Nanobody mutations against an EthD domain-containing protein

The target is an EthD domain-containing protein from Actinomycetota.

Target sequence: MPKGVMVIQTSPSDPSREDEFNEWYSNTHLPEVCEVPGIVAARRYRVLDDTDPARHSYLAIYELEADDLTATLKELRARTASGQIGLSDTLRLDPPPSIAIYELLE

Starting nanobody (numbered sequentially, not by an antibody scheme): QVQLVETGGGLVQAGGSLRLSCAASGNNYIIYIMGWYRQAPGKQRELVAAIDHYGWIDYADSVQGRFTISRDNAKNAVYLQMNSLTPEDTAVYFCNALAIPKGRGTGNPAYWGQGTQVTVSS

All structures and binding outcomes here are computed predictions, with no affinity measurements behind them.

1. What happens when the binder's Tyr54 changes to Leu and Gly103 to Glu? Tyr54, in CDR2, lies against target Ile8, Pro97 and Ile99, while the backbone of Gly103, in CDR3, hydrogen-bonds to target Asp89. Predicted binding is reduced, and the starting design remains the reference. The complex cannot be modelled with confidence, so the new contacts are unknown. Losing the aromatic ring or placing an acid near Asp89 could each be responsible.

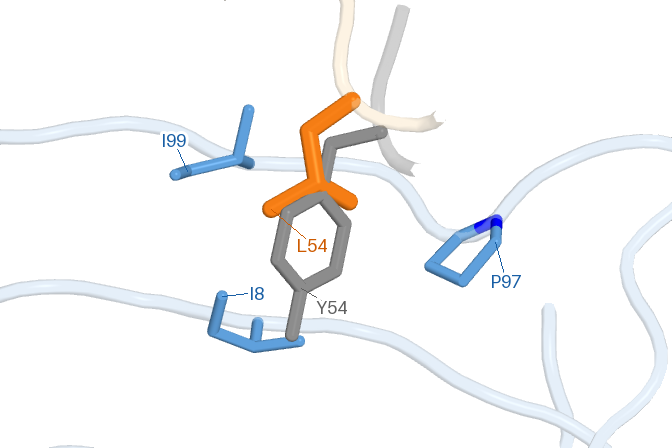
Tyr54 to Leu, with the old side chain in gray, the new one in orange, and target Ile8, Pro97 and Ile99 in blue. The close-ups each come from a single predicted structure, whose polar contacts are dashed; a bond that most other predictions lack is treated as absent in the text.

2. How do Asp58 to Ala and Thr106 to Glu fare together? Asp58, in CDR2, forms a salt bridge with target Arg77, and Thr106, in CDR3, touches target Trp24. Predicted binding is essentially unchanged, and the reference stays. Ala58 still meets Arg77, while Glu106 has no steady partner, suggesting that neither the salt bridge nor the Trp24 contact is essential.

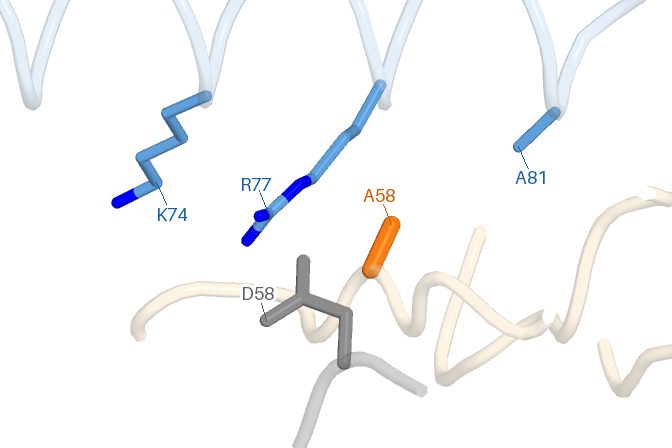
Asp58 to Ala, with target Lys74, Arg77 and Ala81.

3. What comes of Ile33 to Ala with Trp56 to Met? Ile33, in CDR1, touches target Thr80, and Trp56, in CDR2, spans target Leu73, Arg77, Ile99 and Ile101. Predicted binding is improved, and this design becomes the reference. Ala33 makes no steady contact and Met56 keeps only Ile99, so the contacts do not explain the gain. Smaller side chains may let the surfaces settle together more easily.

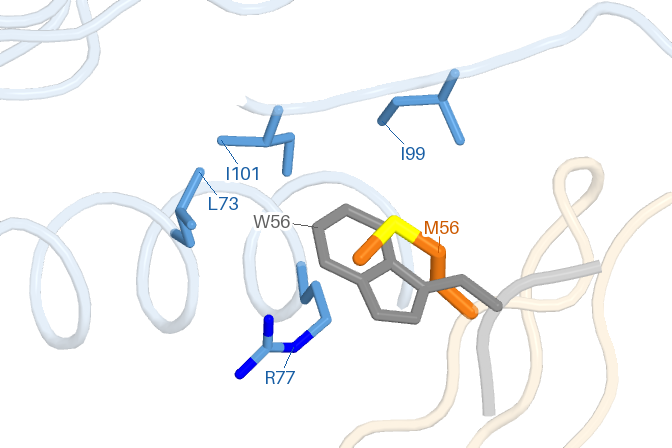
Trp56 to Met, with target Leu73, Arg77, Ile99 and Ile101.

4. What about Asp52 to Glu and Arg104 to Leu? Asp52, in CDR2, has no steady target partner, and Arg104, in CDR3, only grazes target Asp89. The design is expected to be a weaker binder and is dropped. Glu52 reaches target Thr80, while Leu104 remains marginal. Pushing a carboxylate into the interface without a positive partner may be costly, as may removing a positive charge near Asp89.

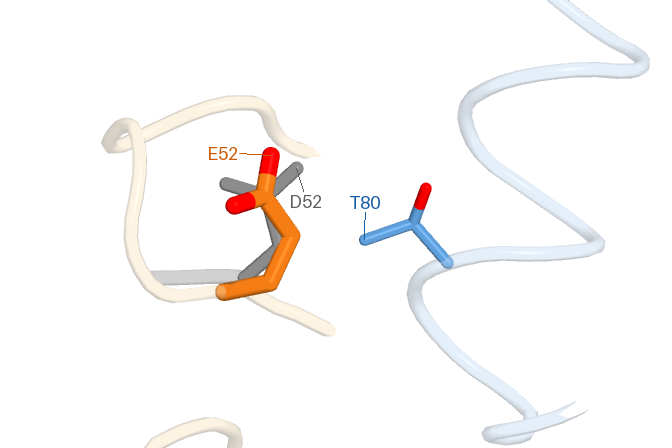
Asp52 to Glu, with target Thr80.

5. What is the effect of Leu98 to Phe with Gly103 to Ala? Leu98, in CDR3, rests against target Ala81 and Gly83, and the Gly103 backbone bonds to target Asp89. Predicted binding is reduced, so neither is kept. Phe98 meets target Ala81 and Ser82, and Ala103 loses the hydrogen bond. That loss, or a bulky ring crowding the end of the target helix, could account for the result.

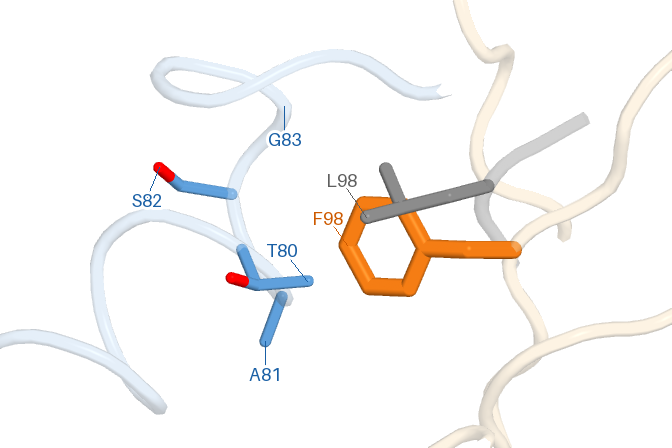
Leu98 to Phe, with target Thr80, Ala81, Ser82 and Gly83.

6. What does Leu98 to Lys do on its own? The leucine touches target Ala81 and Gly83, where the helix gives way to a loop. Predicted binding is greatly reduced, and the reference stands. Lys98 contacts target Ser82 and Gly83 and hydrogen-bonds to the Ser82 backbone. In this pose, the bond probably fails to repay the cost of drawing a charged group out of water.

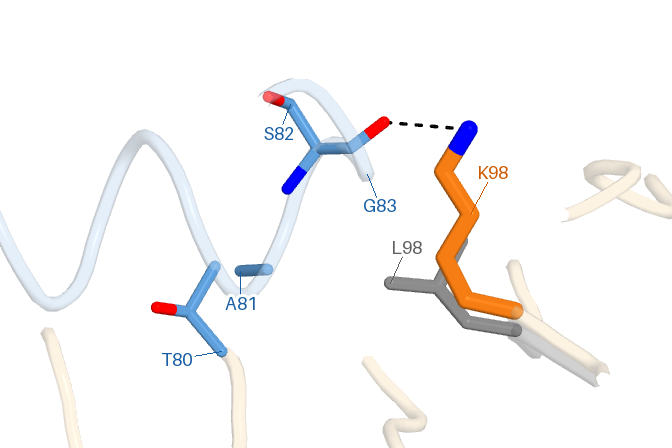
Leu98 to Lys, with target Thr80, Ala81, Ser82 and Gly83.

7. How does the binder respond to Asp58 to Phe? In the reference, Asp58 forms salt bridges with target Lys74 and Arg77. This design is expected to be a stronger binder and becomes the reference. Phe58 lies along target Lys74, Arg77 and Ala78, and the binder's His53 gains contact with target Pro97. Lysine and arginine have long hydrocarbon stems, and covering them with a ring may be worth more than pairing with their charged tips.

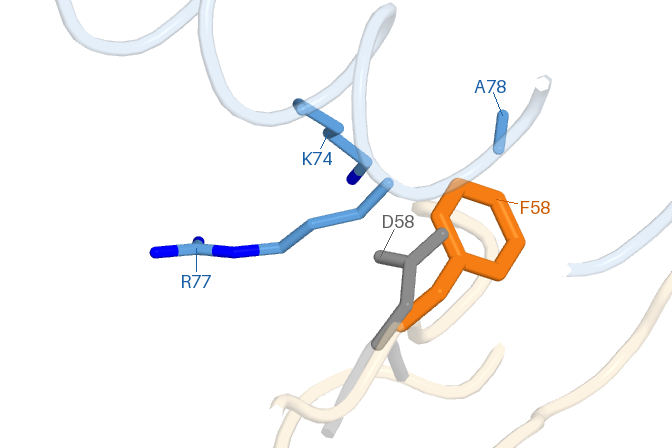
Asp58 to Phe, with target Lys74, Arg77 and Ala78.

8. What follows from Tyr54 to Ser? The tyrosine covers target Ile8, Pro97, Ser98 and Ile99. Predicted binding is reduced, so Tyr54 stays. Serine only brushes target Pro96 and Pro97, and the binder's neighbouring His53 loses target Leu87 and Pro97. The large ring probably fills this mostly nonpolar patch and helps hold CDR2 in place.

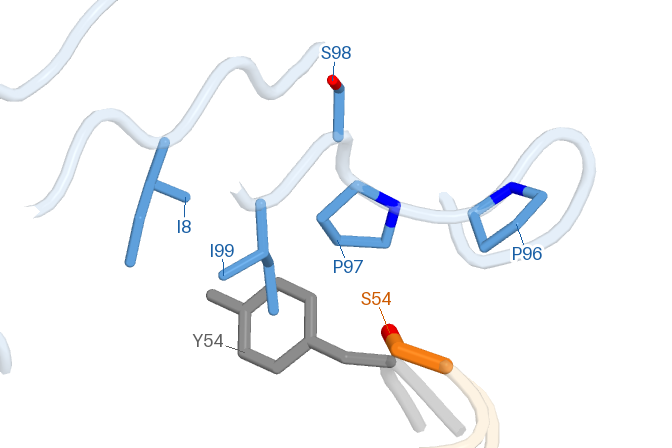
Tyr54 to Ser, with target Ile8, Pro96, Pro97, Ser98 and Ile99.

9. What about His53 to Trp? This CDR2 histidine sits against target Leu87, Leu93 and Pro97. A weaker binder is expected, and the mutation is set aside. Trp53 keeps those partners and adds target Thr80, while the binder's Tyr54 loses target Ser98. The contacts give no clear explanation, though the larger ring may strain the fit.

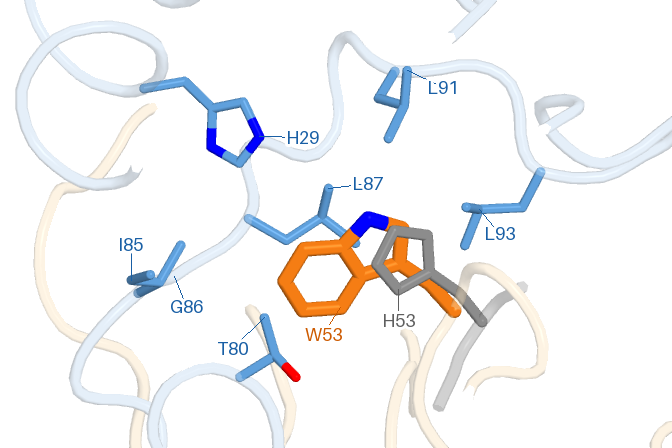
His53 to Trp, with target residues including Thr80, Leu87, Leu91 and Leu93.

10. How does Leu98 to Lys fare alongside Ile100 to Val? Leu98 now only skims target Thr80 through Gly83, and Ile100, also in CDR3, touches target Asp89. Predicted binding is reduced, leaving the reference in place. Lys98 hydrogen-bonds to the backbone of target Ala81, and Val100 meets target Ser88 and Asp89. Partial burial of the lysine's charge is again a plausible cost, though the valine may contribute.

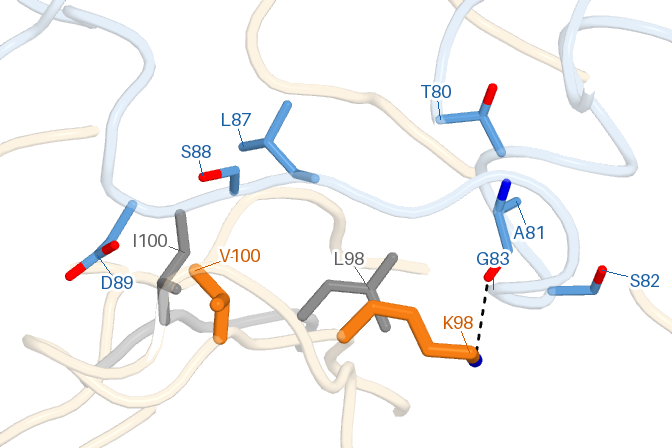
Leu98 to Lys and Ile100 to Val, with target Thr80 through Gly83 and Leu87 through Asp89.

11. What happens with Asn108 to Ser? This CDR3 asparagine lies against target Gly86 and Leu87 and hydrogen-bonds to the Leu87 backbone. Predicted binding is about the same, and the reference keeps Asn108. Serine gives up the packing but preserves the hydrogen bond, which suggests that the bond is the useful part.

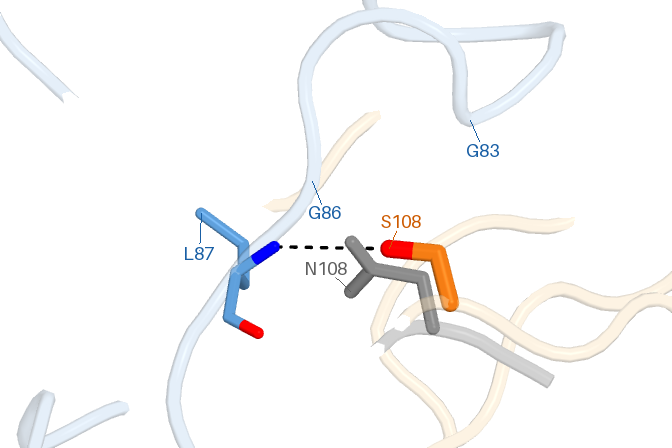
Asn108 to Ser, with target Gly83, Gly86 and Leu87.

12. What do His53 to Leu and Gly103 to Asn do together? His53 contacts target Leu87, Leu93 and Pro97, while Gly103 now only grazes target Arg17 and Asp89. There is little change in predicted binding, and neither is adopted. Leu53 keeps just Pro97, Asn103 stays peripheral, and the binder's Arg104 meets the like-charged Arg17. Leucine may be an adequate substitute on this nonpolar surface, although opposing effects could also cancel.

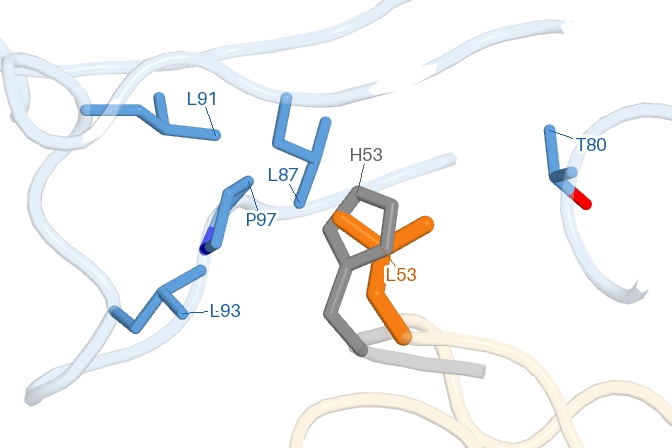
His53 to Leu, with target Thr80, Leu87, Leu91, Leu93 and Pro97.

13. What results from Tyr54 to Gly with Gly103 to Ala? Tyr54 covers target Ile8 and Pro97 through Ile99, whereas Gly103 sits at the rim by target Arg17 and Asp89. The design is expected to be a much weaker binder and is discarded. Gly54 has no steady contact, the binder's His53 loses target Leu87 and Pro97, and Ala103 only brushes Asp89. The resemblance to design 8 points to the missing ring, perhaps compounded by glycine's flexibility, though Ala103 may share the cost.

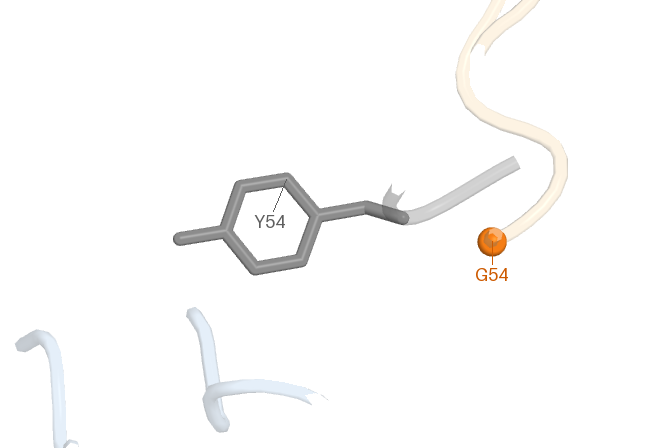
Tyr54 to Gly, with the old binder laid onto the new pose and no target residue near enough to draw.

14. How about His53 to Pro with Ile100 to Val? His53 touches target Leu87, Leu93 and Pro97, and Ile100 touches target Asp89. Predicted binding is reduced, and the reference holds. Pro53 retains only Leu87, while Val100 still reaches Asp89. Proline covers less surface and restricts the backbone, making it a likely cause, but the valine is never tested alone.

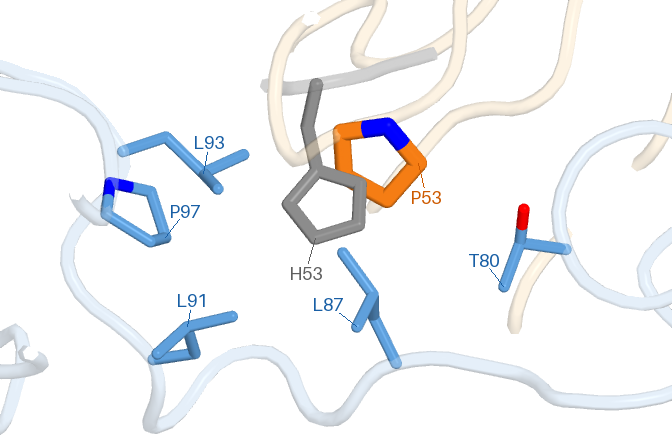
His53 to Pro, with target Thr80, Leu87, Leu91, Leu93 and Pro97.

15. What is the effect of Phe58 to His and Leu98 to Ile? Phe58 rests on target Lys74, Arg77 and Ala78, and Leu98 skims target Thr80 through Gly83. Predicted binding is sharply reduced, so both are dropped. His58 keeps the same partners and Ile98 meets target Ser82 and Gly83, while the binder's His53 and Asn108 lose packing against target Pro97 and Leu87, respectively. The more polar ring may suit the helix less well, or isoleucine's branching near the backbone may disturb the fit.

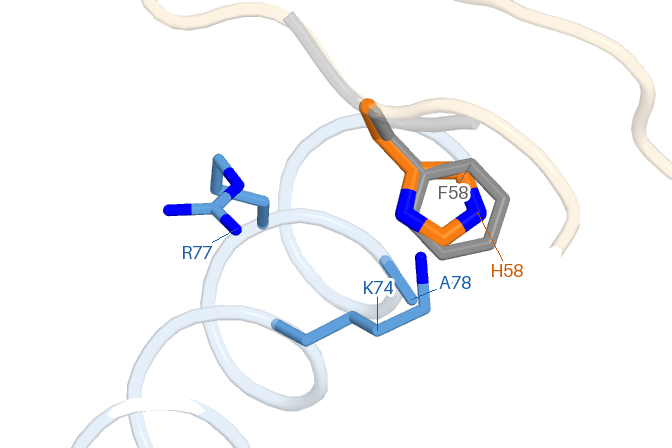
Phe58 to His, with target Lys74, Arg77 and Ala78.

16. What comes of Asp52 to Asn with Leu98 to Lys? Asp52 now touches target Thr80, and Leu98 lightly contacts target Thr80 through Gly83. Predicted binding is improved, making this design the reference. The pose shifts: Asn52 hydrogen-bonds to the backbone of target Thr80, Lys98 to that of Ser82, and the binder's Tyr32 to that of Gly83, while its Tyr54 leaves target Ile8 and Ser98. A helix end exposes carbonyl oxygens that suit such donors. Given designs 6 and 10, lysine seems to need the neutral Asn52 or the shifted pose, and neither mutation can be credited alone.

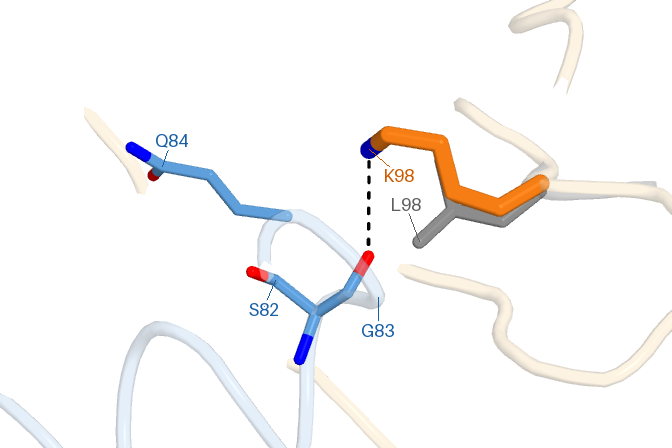
Leu98 to Lys, with the old binder laid onto the new pose beside target Ser82, Gly83 and Gln84.

17. How do Ile51 to Met and Asn108 to Met fare? Ile51, in CDR2, grazes target Ala81, and Asn108 touches target Gly86 and bonds to the Leu87 backbone. A far weaker binder is expected, and neither is kept. Met51 stays marginal, while Met108 meets target Gly83 and loses the hydrogen bond. The binder's Tyr32 also loses its bond to Gly83, and its His53 leaves target Leu87 and Leu93. A long nonpolar side chain at 108 probably unsettles this network, though Met51 could act indirectly.

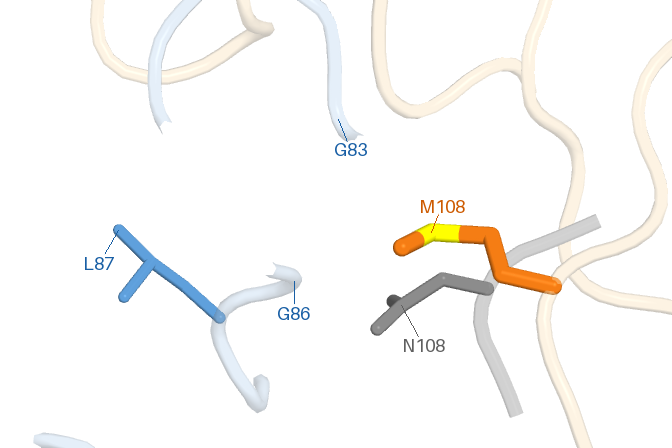
Asn108 to Met, with target Gly83, Gly86 and Leu87.

18. What happens with Tyr54 to Phe and Phe58 to Asn? Tyr54 now rests on target Pro96, and Phe58 on target Lys74 and Ala78. Predicted binding is reduced, so the reference stays. Phe54 reaches target Leu93, Pro96 and Pro97, whereas Asn58 keeps only Ala78, and the binder's Leu47 and Met56 lose target Ser82 and Ala81, respectively. A looser hold on the helix seems the likelier cause, though the mutations are not separated.

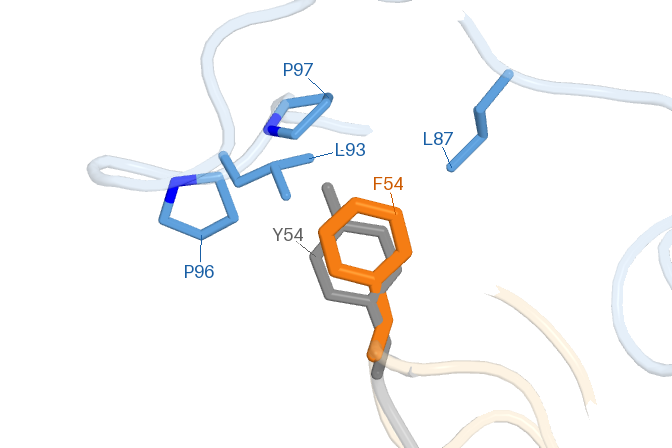
Tyr54 to Phe, with target Leu87, Leu93, Pro96 and Pro97.

The best overall is design 16, which is expected to be a much stronger binder than the start and has a confidently modelled interface. It carries Ile33 to Ala, Asp52 to Asn, Trp56 to Met, Asp58 to Phe and Leu98 to Lys.

Final sequence: QVQLVETGGGLVQAGGSLRLSCAASGNNYIIYAMGWYRQAPGKQRELVAAINHYGMIFYADSVQGRFTISRDNAKNAVYLQMNSLTPEDTAVYFCNAKAIPKGRGTGNPAYWGQGTQVTVSS

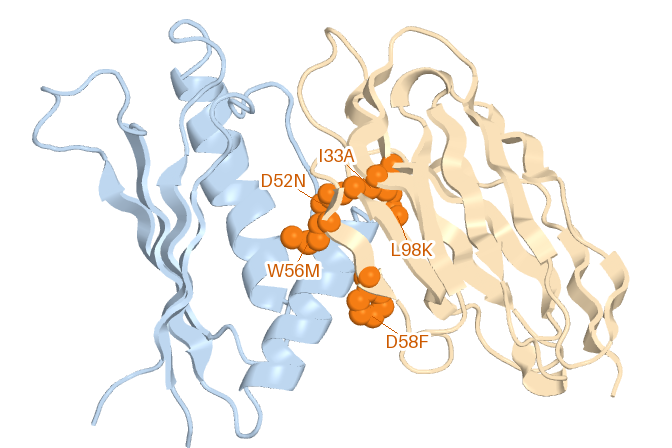
The final complex, with the target in pale blue, the binder in pale orange, and side chains that differ from the start as orange spheres.

What does this target want from a binder? Along the target helix from Lys74 to Ser82, the predictions favor nonpolar cover: Phe at binder position 58 in preference to a salt-bridging Asp, and the smaller Ala33 and Met56 as a pair. Where that helix ends and the loop begins, they favor hydrogen bonds to the target backbone, supplied by the binder's Asn52 and Lys98 together, its Tyr32, and a small polar residue such as Asn or Ser at 108. On the nonpolar surface around target Leu87, Leu93 and Pro96, they favor a medium-sized side chain at binder position 53 and an aromatic ring at 54, with the binder's Ile100 lying along target Leu87 through Asp89.

The predictions disfavor shrinking the binder's Tyr54, placing Trp at 53, and introducing Lys98 without Asn52. Less certainly, because they appear only in paired mutations, they also disfavor Glu at 52, Pro at 53, His or Asn at 58, Phe or Ile at 98, and Met at 108.